# Shaping an antibody Fv against a KTSC domain-containing protein

A proline, set between an arginine and a glutamate in a helical stretch, marks the site considered here on a KTSC domain-containing protein. Every structure and binding outcome below is computed, and none is measured in an assay.

Target sequence: MEPRWTHLTSSLLEAVAYDPAERRLRIRFRSGAIYDYDGVPPVVYDELLAAPSKGGYFSEYIRPEYSYRRVRGAEEGMPTTAR

Starting design: VH: EVQLQQSGAELVKPGASVKLSCTASGFTITDYAIHWVKQRPEQGLEWIGRIEAYDGDTKYDPKFQGKATITADTSSNTAYLQLSSLTSEDTAVYYCARKRYMDYWGQGTTLTVSS VL: DIVLTQSQKFMSTSVGDRVSVTCKASQNIDDRLAWYQQKPGQSPKALIYSASTRRSGVPDRFTGSGSGTDFTLTISNVQSEDLAEYFCQQFYSSTTTFGGGTKLEIK

Computed backbone of the complex, before any changes:
């Protein structure tokens, strides 16, 4: 997938790329890690972009719900907290 | 605002089948998975399975394979749990819930299997 | 299967006390653990998810902690309305499982 990154103002999340046809959300974290999240509905993606705290939204609504895989990154493990 | 409204109590005979319903309001069932959970007195909570209604994908705990069938009707915003070949072991309260971490639960449906 | 063990089936406490309910996973589940409260005659209610994130509307006297295999739900300043059964749940694997429950009695 050729990522078209949307950069975010967030202490946890650097950028996201969303494929609505596949419902796949790719997240680049400030740590450098990149993860894919499967089955993310377009309404959830839109709400993430609109959230006042994008890291908070991710931690509350995305991280606990959707299956994920590490794509590539400089660091191991998915970040577990947003504040 | 978000609610899961379940169908009423059922009293059925062994060997029959039953279909329980769970109607969502405040969200569409194509957006979030609907899970089914069984609770018997002193047995705690047992996950039965879930459906992702947007593509119809289902997953079941192996203990319920062949016993339970989970379906959805997106036009009525309703998920269903069908239980077949009922025995006394199927007497329980059945819940539906939204999402993997189950942020909202239905009120439960009591199923009694009695001869 | 990922087994969740709540080692105490029953706990008794008094109003104003602090109590801790434990949940141990048979393997690392990161922070993919939720806590539920079920009051007598009611459906379960979500309290905590992702090990430590308190759901909106849940009193701050409910605190979740832990990661990996050992998790704790702590209730500070216990109130009479906290009479309930408390369950942990792992959502790390696609086949989610629950702990056996801990019944909290208030003297």
């Amino acid at each position: 997938m050729e990522p078209r990154w949307t950069h975010l103002t967030s202490s946890l999340l650097e950028a996201v790329a969303y494929d609505p046809a596949e419902r796949r959300l790719r997240i680049r974290f400030r740590s450098g890690a990149i993860y894919d999240y499967d089955g993310v509905p377009p309404v959830v993606y839109d709400e993430l972009l609109a959230a006042p705290s994008k890291g908070g939204y991710f931690s509350e609504y995305i991280r606990p719900e959707y299956s994920y895989r590490r794509v590539r990154g400089a660091e191991e493990g998915m970040p577990t907290t947003a504040r | 605002e978000v609610q899961l409204q379940q169908s009423g109590a059922e009293l059925v005979k062994p060997g029959a089948s039953v279909k329980l319903s769970c109607t969502a309001s405040g969200f569409t069932i194509t957006d979030y998975a609907i899970h089914w959970v069984k609770q018997r007195p002193e047995q705690g909570l047992e996950w039965i399975g879930r459906i992702e209604a947007y593509d119809g994908d289902t997953k079941y705990d192996p203990k319920f394979q062949g016993k339970a069938t989970i379906t959805a009707d997106t036009s009525s915003n309703t998920a269903y749990l069908q239980l077949s070949s009922l025995t006394s072991e199927d007497t329980a309260v059945y819940y539906c819930a939204r999402k993997r971490y189950m942020d909202y639960w239905g009120q439960g449906t009591t199923l009694t299997v009695s001869s | 299967d990922i087994v969740l063990t709540q080692s105490q089936k029953f706990m008794s406490t008094s109003v104003g006390d602090r109590v801790s309910v434990t949940c141990k996973a048979s393997q690392n589940i990161d922070d993919r653990l939720a806590w539920y409260q079920q009051k007598p005659g009611q459906s379960p209610k979500a309290l905590i998810y992702s090990a430590s994130t308190r759901r909106s509307g849940v009193p701050d006297r409910f605190t979740g902690s832990g990661s990996g295999t050992d998790f704790t739900l702590t209730i500070s300043n216990v109130q009479s309305e906290d009479l309930a059964e408390y369950f942990c749940q792992q959502f790390y694997s696609s086949t989610t499982t629950f702990g056996g429950g801990t019944k909290l009695e208030i003297k």

HC and LC denote the binder's heavy and light chains, each numbered sequentially. Every variant is made from the running best and compared with it. That is initially the starting design, which has no reliably predicted position on the target.

## HC D31N + Y101I

Asp31 in CDR-H1 and Tyr101 in CDR-H3 have no known target partners. True or false: these changes would favor binding. False; they are predicted to disfavor it. A charge and an aromatic ring disappear together, so neither loss can be blamed alone.

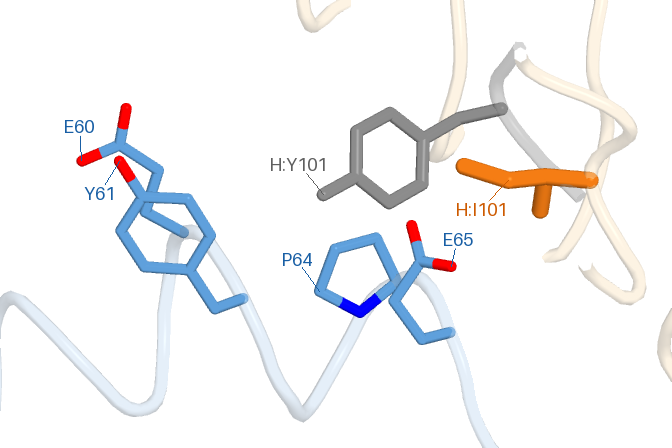
HC Y101I with target Glu60, Tyr61, Pro64 and Glu65; close-ups show the old side chain gray, the new one orange and target residues blue. Each close-up shows one of several predicted models, with close polar atoms joined by dashes; the discussion ignores those that don't recur across predictions.

## LC S50E

How does replacing Ser50 in CDR-L2, whose contacts are uncertain, with glutamate affect affinity? The prediction is that it lowers it. The added length or negative charge may be unwelcome, but no trustworthy pose shows why.

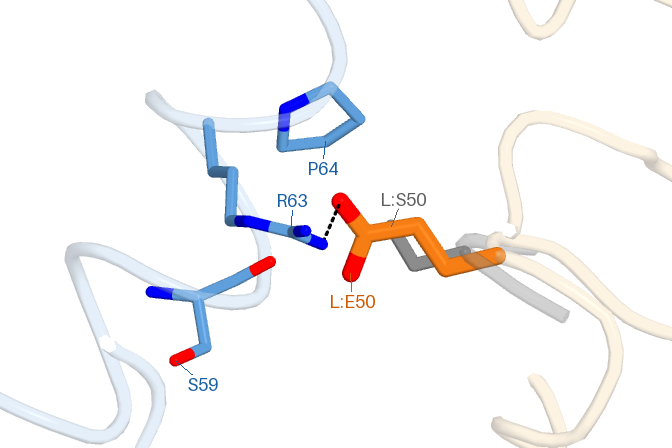
LC S50E with target Ser59, Arg63 and Pro64.

## HC Y54P

Tyr54 sits in CDR-H2, with no established contacts. Is binding preserved, improved or reduced with proline here? It is predicted to be reduced. Proline removes the aromatic ring and restricts the backbone; with the pose still unsettled, either could matter.

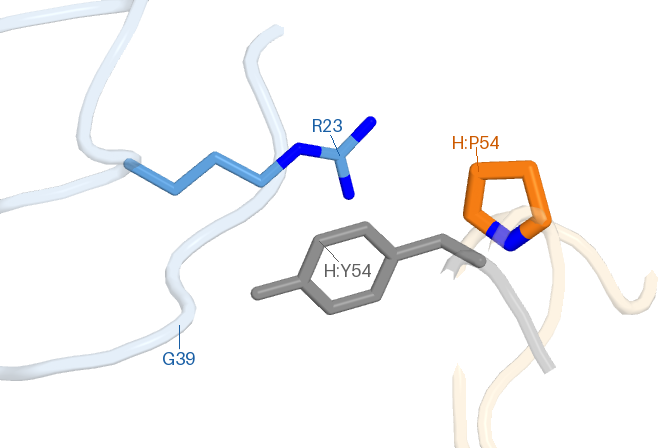
HC Y54P with target Arg23 and Gly39.

## HC K99G

Lys99 lies at the base of CDR-H3, its partners unknown. Is glycine likely to harm binding? Yes, harm is predicted. The variant cannot be placed reliably either, though glycine may make the loop too flexible.

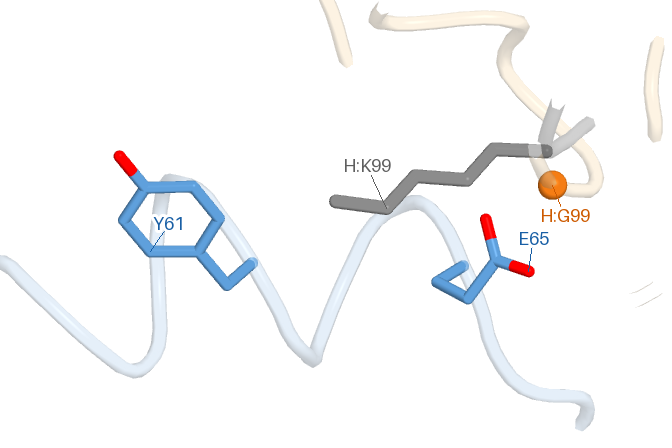
HC K99G with target Tyr61 and Glu65.

## HC Y54D + Y101S

Two tyrosines with undefined contacts, in CDR-H2 and CDR-H3, become small polar residues. True or false: this would favor binding. False; modelled binding is worse. Lost aromatic surface is a possible cause, with no dependable structure to support it.

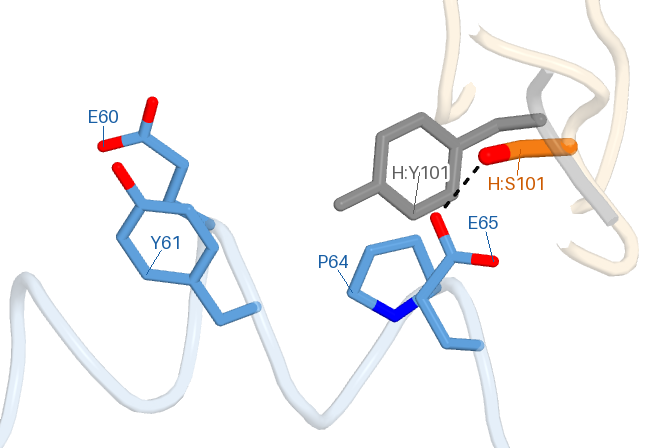
HC Y101S with target Glu60, Tyr61, Pro64 and Glu65.

## LC Y49R

Tyr49 is a framework residue bordering CDR-L2, without an assigned partner. What does arginine here do to affinity? It is expected to lower it. A flexible cation replaces a flat ring, but the complex remains too uncertain to explain the loss.

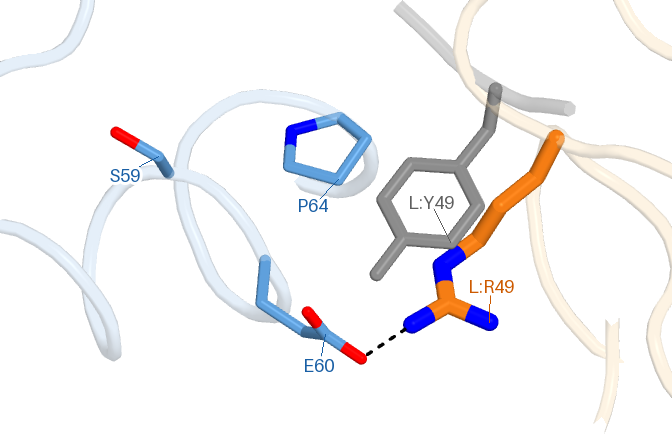
LC Y49R with target Ser59, Glu60 and Pro64.

## LC F91W

What Phe91 in CDR-L3 touches is unclear. Does tryptophan preserve, improve or reduce binding? It reduces predicted binding. The larger ring may be harder to accommodate, although no reliable pose confirms a clash.

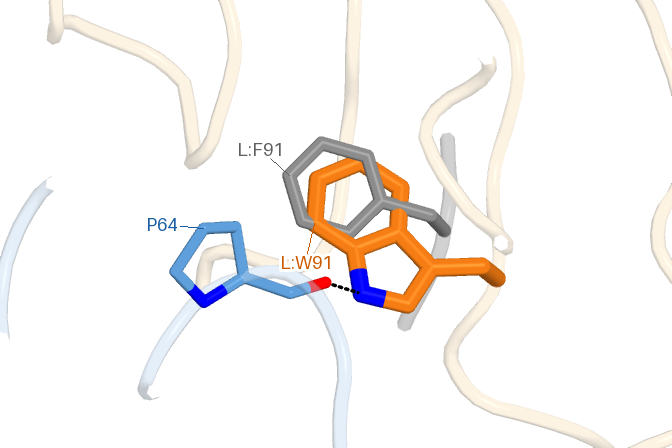
LC F91W with target Pro64.

## HC R100T

Arg100 in CDR-H3 has no dependable contacts. Is threonine likely to be harmful to binding? Yes, according to the prediction. A long, charged side chain becomes short and branched, and no contacts are available to say which difference counts.

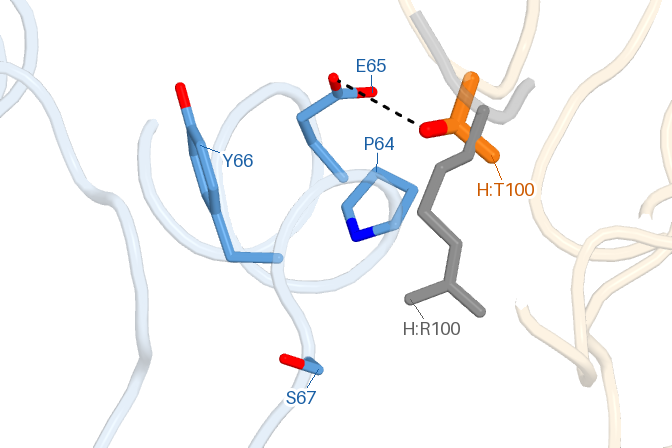
HC R100T with target Pro64, Glu65, Tyr66 and Ser67.

## HC Y54S + R100Y

CDR-H2 loses a tyrosine while CDR-H3 gains one, at positions whose partners are unresolved. True or false: this trade would favor binding. False; it is computed to disfavor it. The pose stays uncertain, and the two effects cannot be separated.

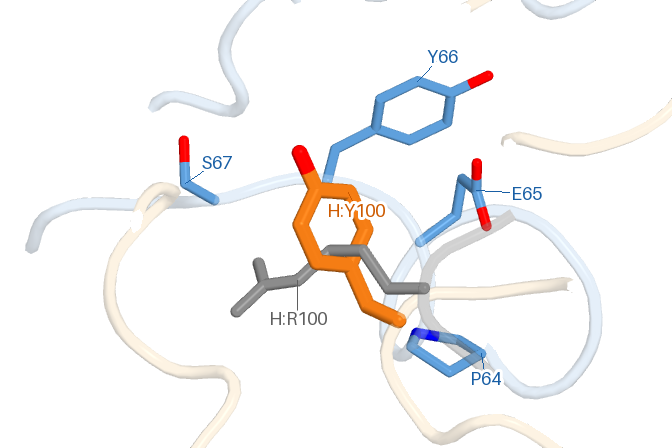
HC R100Y with target Pro64, Glu65, Tyr66 and Ser67.

## HC R100P

How does affinity respond when Arg100, still without a known partner, becomes proline? It is predicted to fall. Proline removes both the charge and the backbone NH, and may distort CDR-H3, though this reasoning rests on chemistry alone.

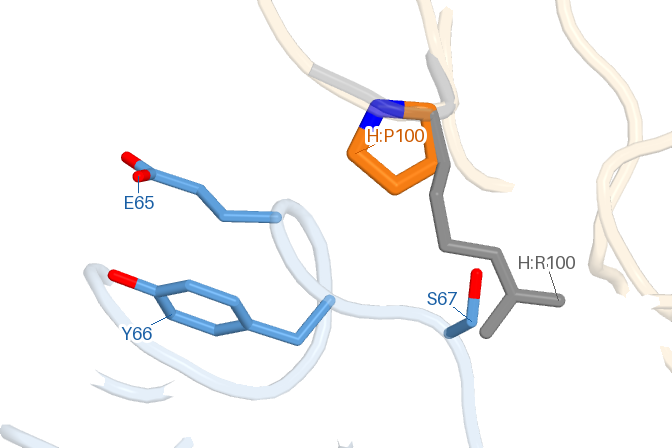
HC R100P with target Glu65, Tyr66 and Ser67, the old binder overlaid on the new pose.

## LC D31W

This aspartate lies in CDR-L1, its contacts undetermined. Is binding preserved, improved or reduced with tryptophan? Reduced, in the prediction. Lost charge or added bulk could be responsible, and the variant offers no firm pose to decide between them.

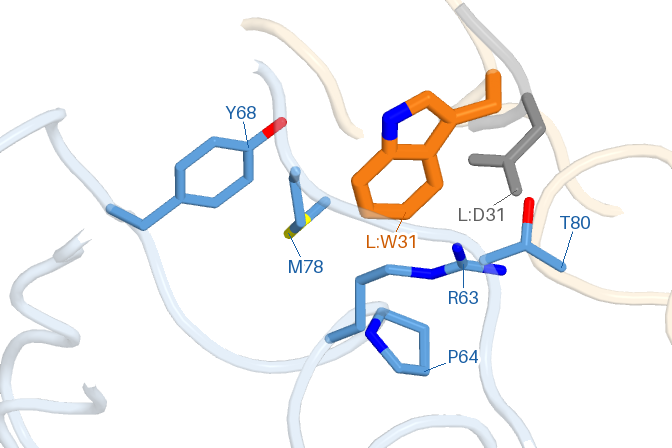
LC D31W with target Arg63, Pro64, Tyr68, Met78 and Thr80.

## LC S50P

Is proline likely to harm binding in place of Ser50, the CDR-L2 residue with no clear partner? Yes, it is expected to. Contacts offer no explanation, but setbacks with both glutamate and proline suggest that a small, unconstrained residue suits this position.

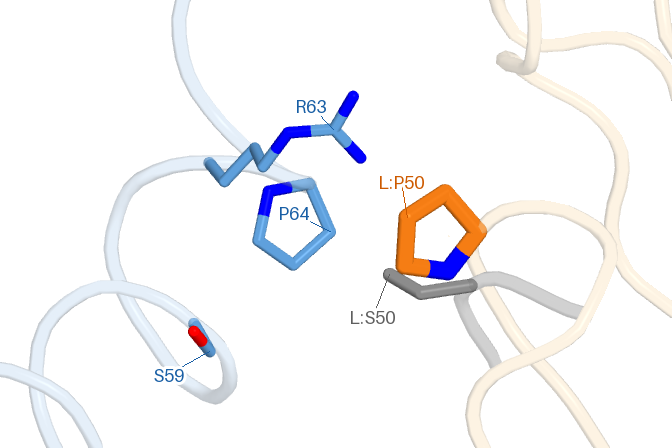
LC S50P with target Ser59, Arg63 and Pro64.

## HC Y54D

Tyr54 in CDR-H2, its contacts still unknown, now becomes aspartate with no accompanying change. True or false: this would favor binding. False; predicted binding declines. No clear pose emerges, but every variant so far that removes this ring fares worse, hinting that it is useful.

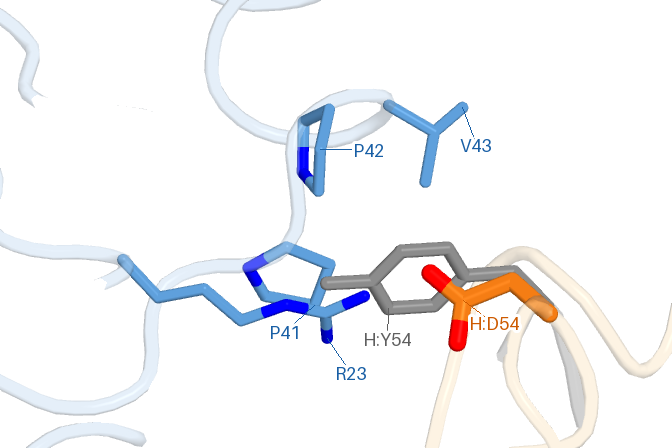
HC Y54D with target Arg23, Pro41, Pro42 and Val43, the old binder overlaid on the new pose.

## LC Y49F + S50R

Framework Tyr49 loses its hydroxyl and neighboring Ser50 becomes arginine; neither has defined contacts. How does affinity change? It is predicted to drop. Without a credible pose or either change tested alone, the cause stays open, and the starting design remains the running best.

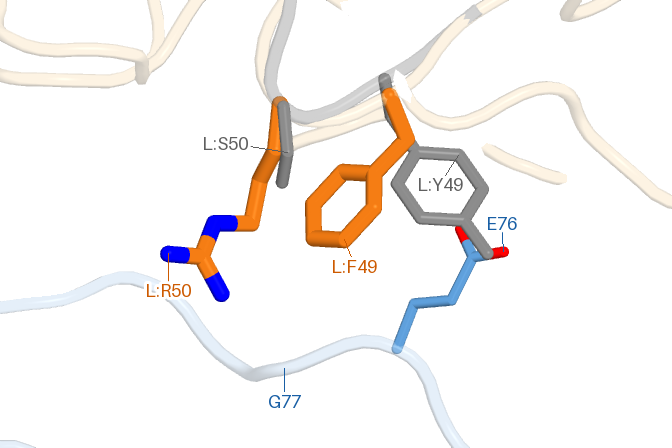
LC Y49F + S50R with target Glu76 and Gly77, the old binder overlaid on the new pose.

## HC Y32F

Tyr32 in CDR-H1 has no established partner. Is binding preserved, improved or reduced when it loses its hydroxyl? Predicted binding is improved, and this variant becomes the running best.

The Fv now takes a well-defined position, with HC Phe32 resting against target Val44. A plain hydrocarbon ring probably suits this nonpolar neighbor, since burying a hydroxyl is costly unless it finds a hydrogen bond.

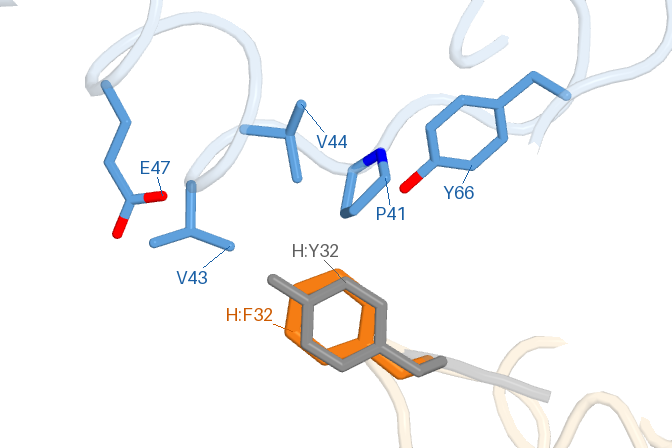
HC Y32F with target Pro41, Val43, Val44, Glu47 and Tyr66.

## HC Y54W + Y101T

In the running best, HC Tyr54 lies against target Arg23. HC Tyr101 hydrogen-bonds to the backbone of target Glu60 and contacts target Pro64 and Glu65. Is replacing both likely to harm binding? No, a large benefit is predicted, and both changes are carried forward.

HC Trp54 keeps the contact with target Arg23, perhaps offering it a broader aromatic face. HC Thr101 gives up the bond to target Glu60 but stays against Pro64, and hydrogen-bonds to target Glu65 through both backbone and side chain. A short hydroxyl-bearing residue may suit that acidic partner by keeping two hydrogen-bonding groups close together. Neither change is tested alone, so the gain belongs to the pair. The earlier serine at HC 101 says little, because it came with Y54D, which is unfavorable by itself.

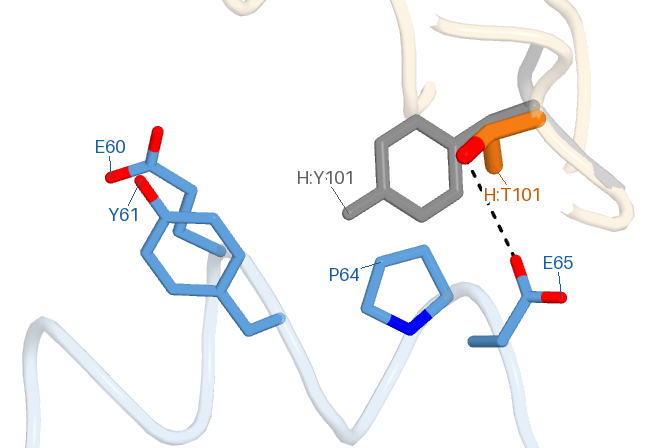
HC Y101T with target Glu60, Tyr61, Pro64 and Glu65.

## LC Y49I

Framework LC Tyr49 now leans on target Glu60 and Pro64. True or false: relative to the running best, isoleucine here would favor binding. True; modelled binding improves, and the change is kept.

LC Ile49 touches target Glu60 but no longer Pro64, so the contacts alone do not explain the gain. A compact nonpolar side chain may fit more comfortably here. That would agree with the setback for long, charged arginine, although that change was made in the starting design.

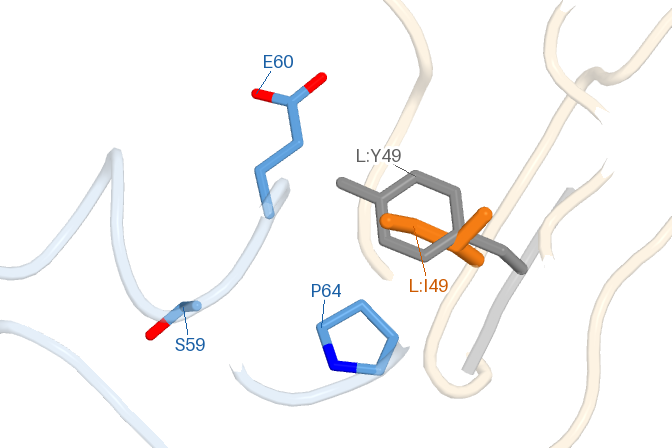
LC Y49I with target Ser59, Glu60 and Pro64.

## HC T30E + D31G

In CDR-H1, the backbone of HC Thr30 hydrogen-bonds to target Arg23. HC Asp31 forms a salt bridge with the same arginine and sits against target Pro41 and Val43. How do glutamate and glycine here change affinity? They are predicted to lower it, and the running best stands.

HC Glu30 finds no stable partner, and HC Gly31 only grazes target Val43, Val44 and Tyr66. The binder shifts: HC Phe32 leaves target Val44 and meets Tyr61, while HC Trp54 picks up target Pro42. HC Thr101 loses both hydrogen bonds to target Glu65, which now lies near the similarly charged HC Glu52. Releasing target Arg23 plausibly unsettles the wider interface, though either change could contribute.

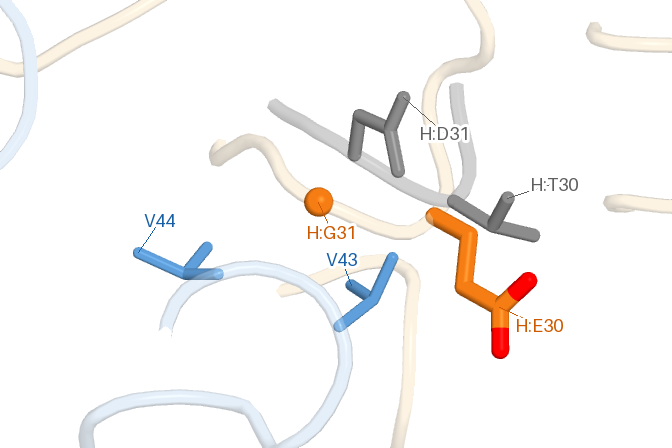
HC T30E + D31G with target Val43 and Val44, the old binder overlaid on the new pose.

## HC Y32F + Y54W + Y101T with LC Y49I

The overall best design carries these four changes. Its predicted binding is far better than that of the start, and its interface is modelled with confidence.

Final design: VH: EVQLQQSGAELVKPGASVKLSCTASGFTITDFAIHWVKQRPEQGLEWIGRIEAWDGDTKYDPKFQGKATITADTSSNTAYLQLSSLTSEDTAVYYCARKRTMDYWGQGTTLTVSS VL: DIVLTQSQKFMSTSVGDRVSVTCKASQNIDDRLAWYQQKPGQSPKALIISASTRRSGVPDRFTGSGSGTDFTLTISNVQSEDLAEYFCQQFYSSTTTFGGGTKLEIK

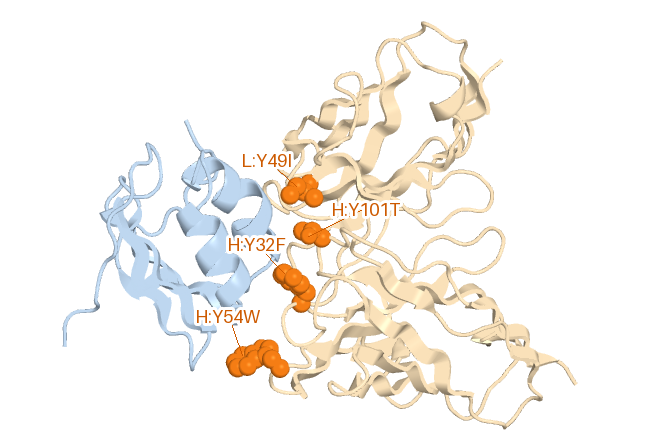
The whole final complex, with the target pale blue, the binder pale orange and side chains that differ from the start as orange spheres.

## What this target wants from a binder

The predictions favor a binder that covers two patches. At the first, target Arg23 is held by an acid at HC 31, the backbone of HC Thr30 and a large aromatic ring at HC 54. Beside it, target Pro41, Val43 and Val44 suit a nonpolar ring at HC 32, where phenylalanine touches all three in the final design.

The second patch surrounds target Pro64, which is contacted by HC Thr101 and LC Phe91. Target Glu65 takes hydrogen bonds from the small, polar HC Thr101 and the backbone of HC Arg100, with both HC Lys99 and Arg100 lying against it. Target Arg63 pairs with an acid at LC 31. LC Arg32 hydrogen-bonds to target Tyr68 and the backbone of target Arg63, despite bringing two positive charges close. A compact hydrophobic residue at LC 49 is favored against target Glu60.

The predictions argue against giving up the acid at position 31 of either chain, the ring at HC 54, or the basic residues at HC 99 and 100. They also disfavor proline at the loop positions tried, arginine at LC 49, charge at LC 50 and tryptophan at LC 91. Most of these cautions come from variants without a reliable pose, and some from paired changes, so their structural reasons remain inferences.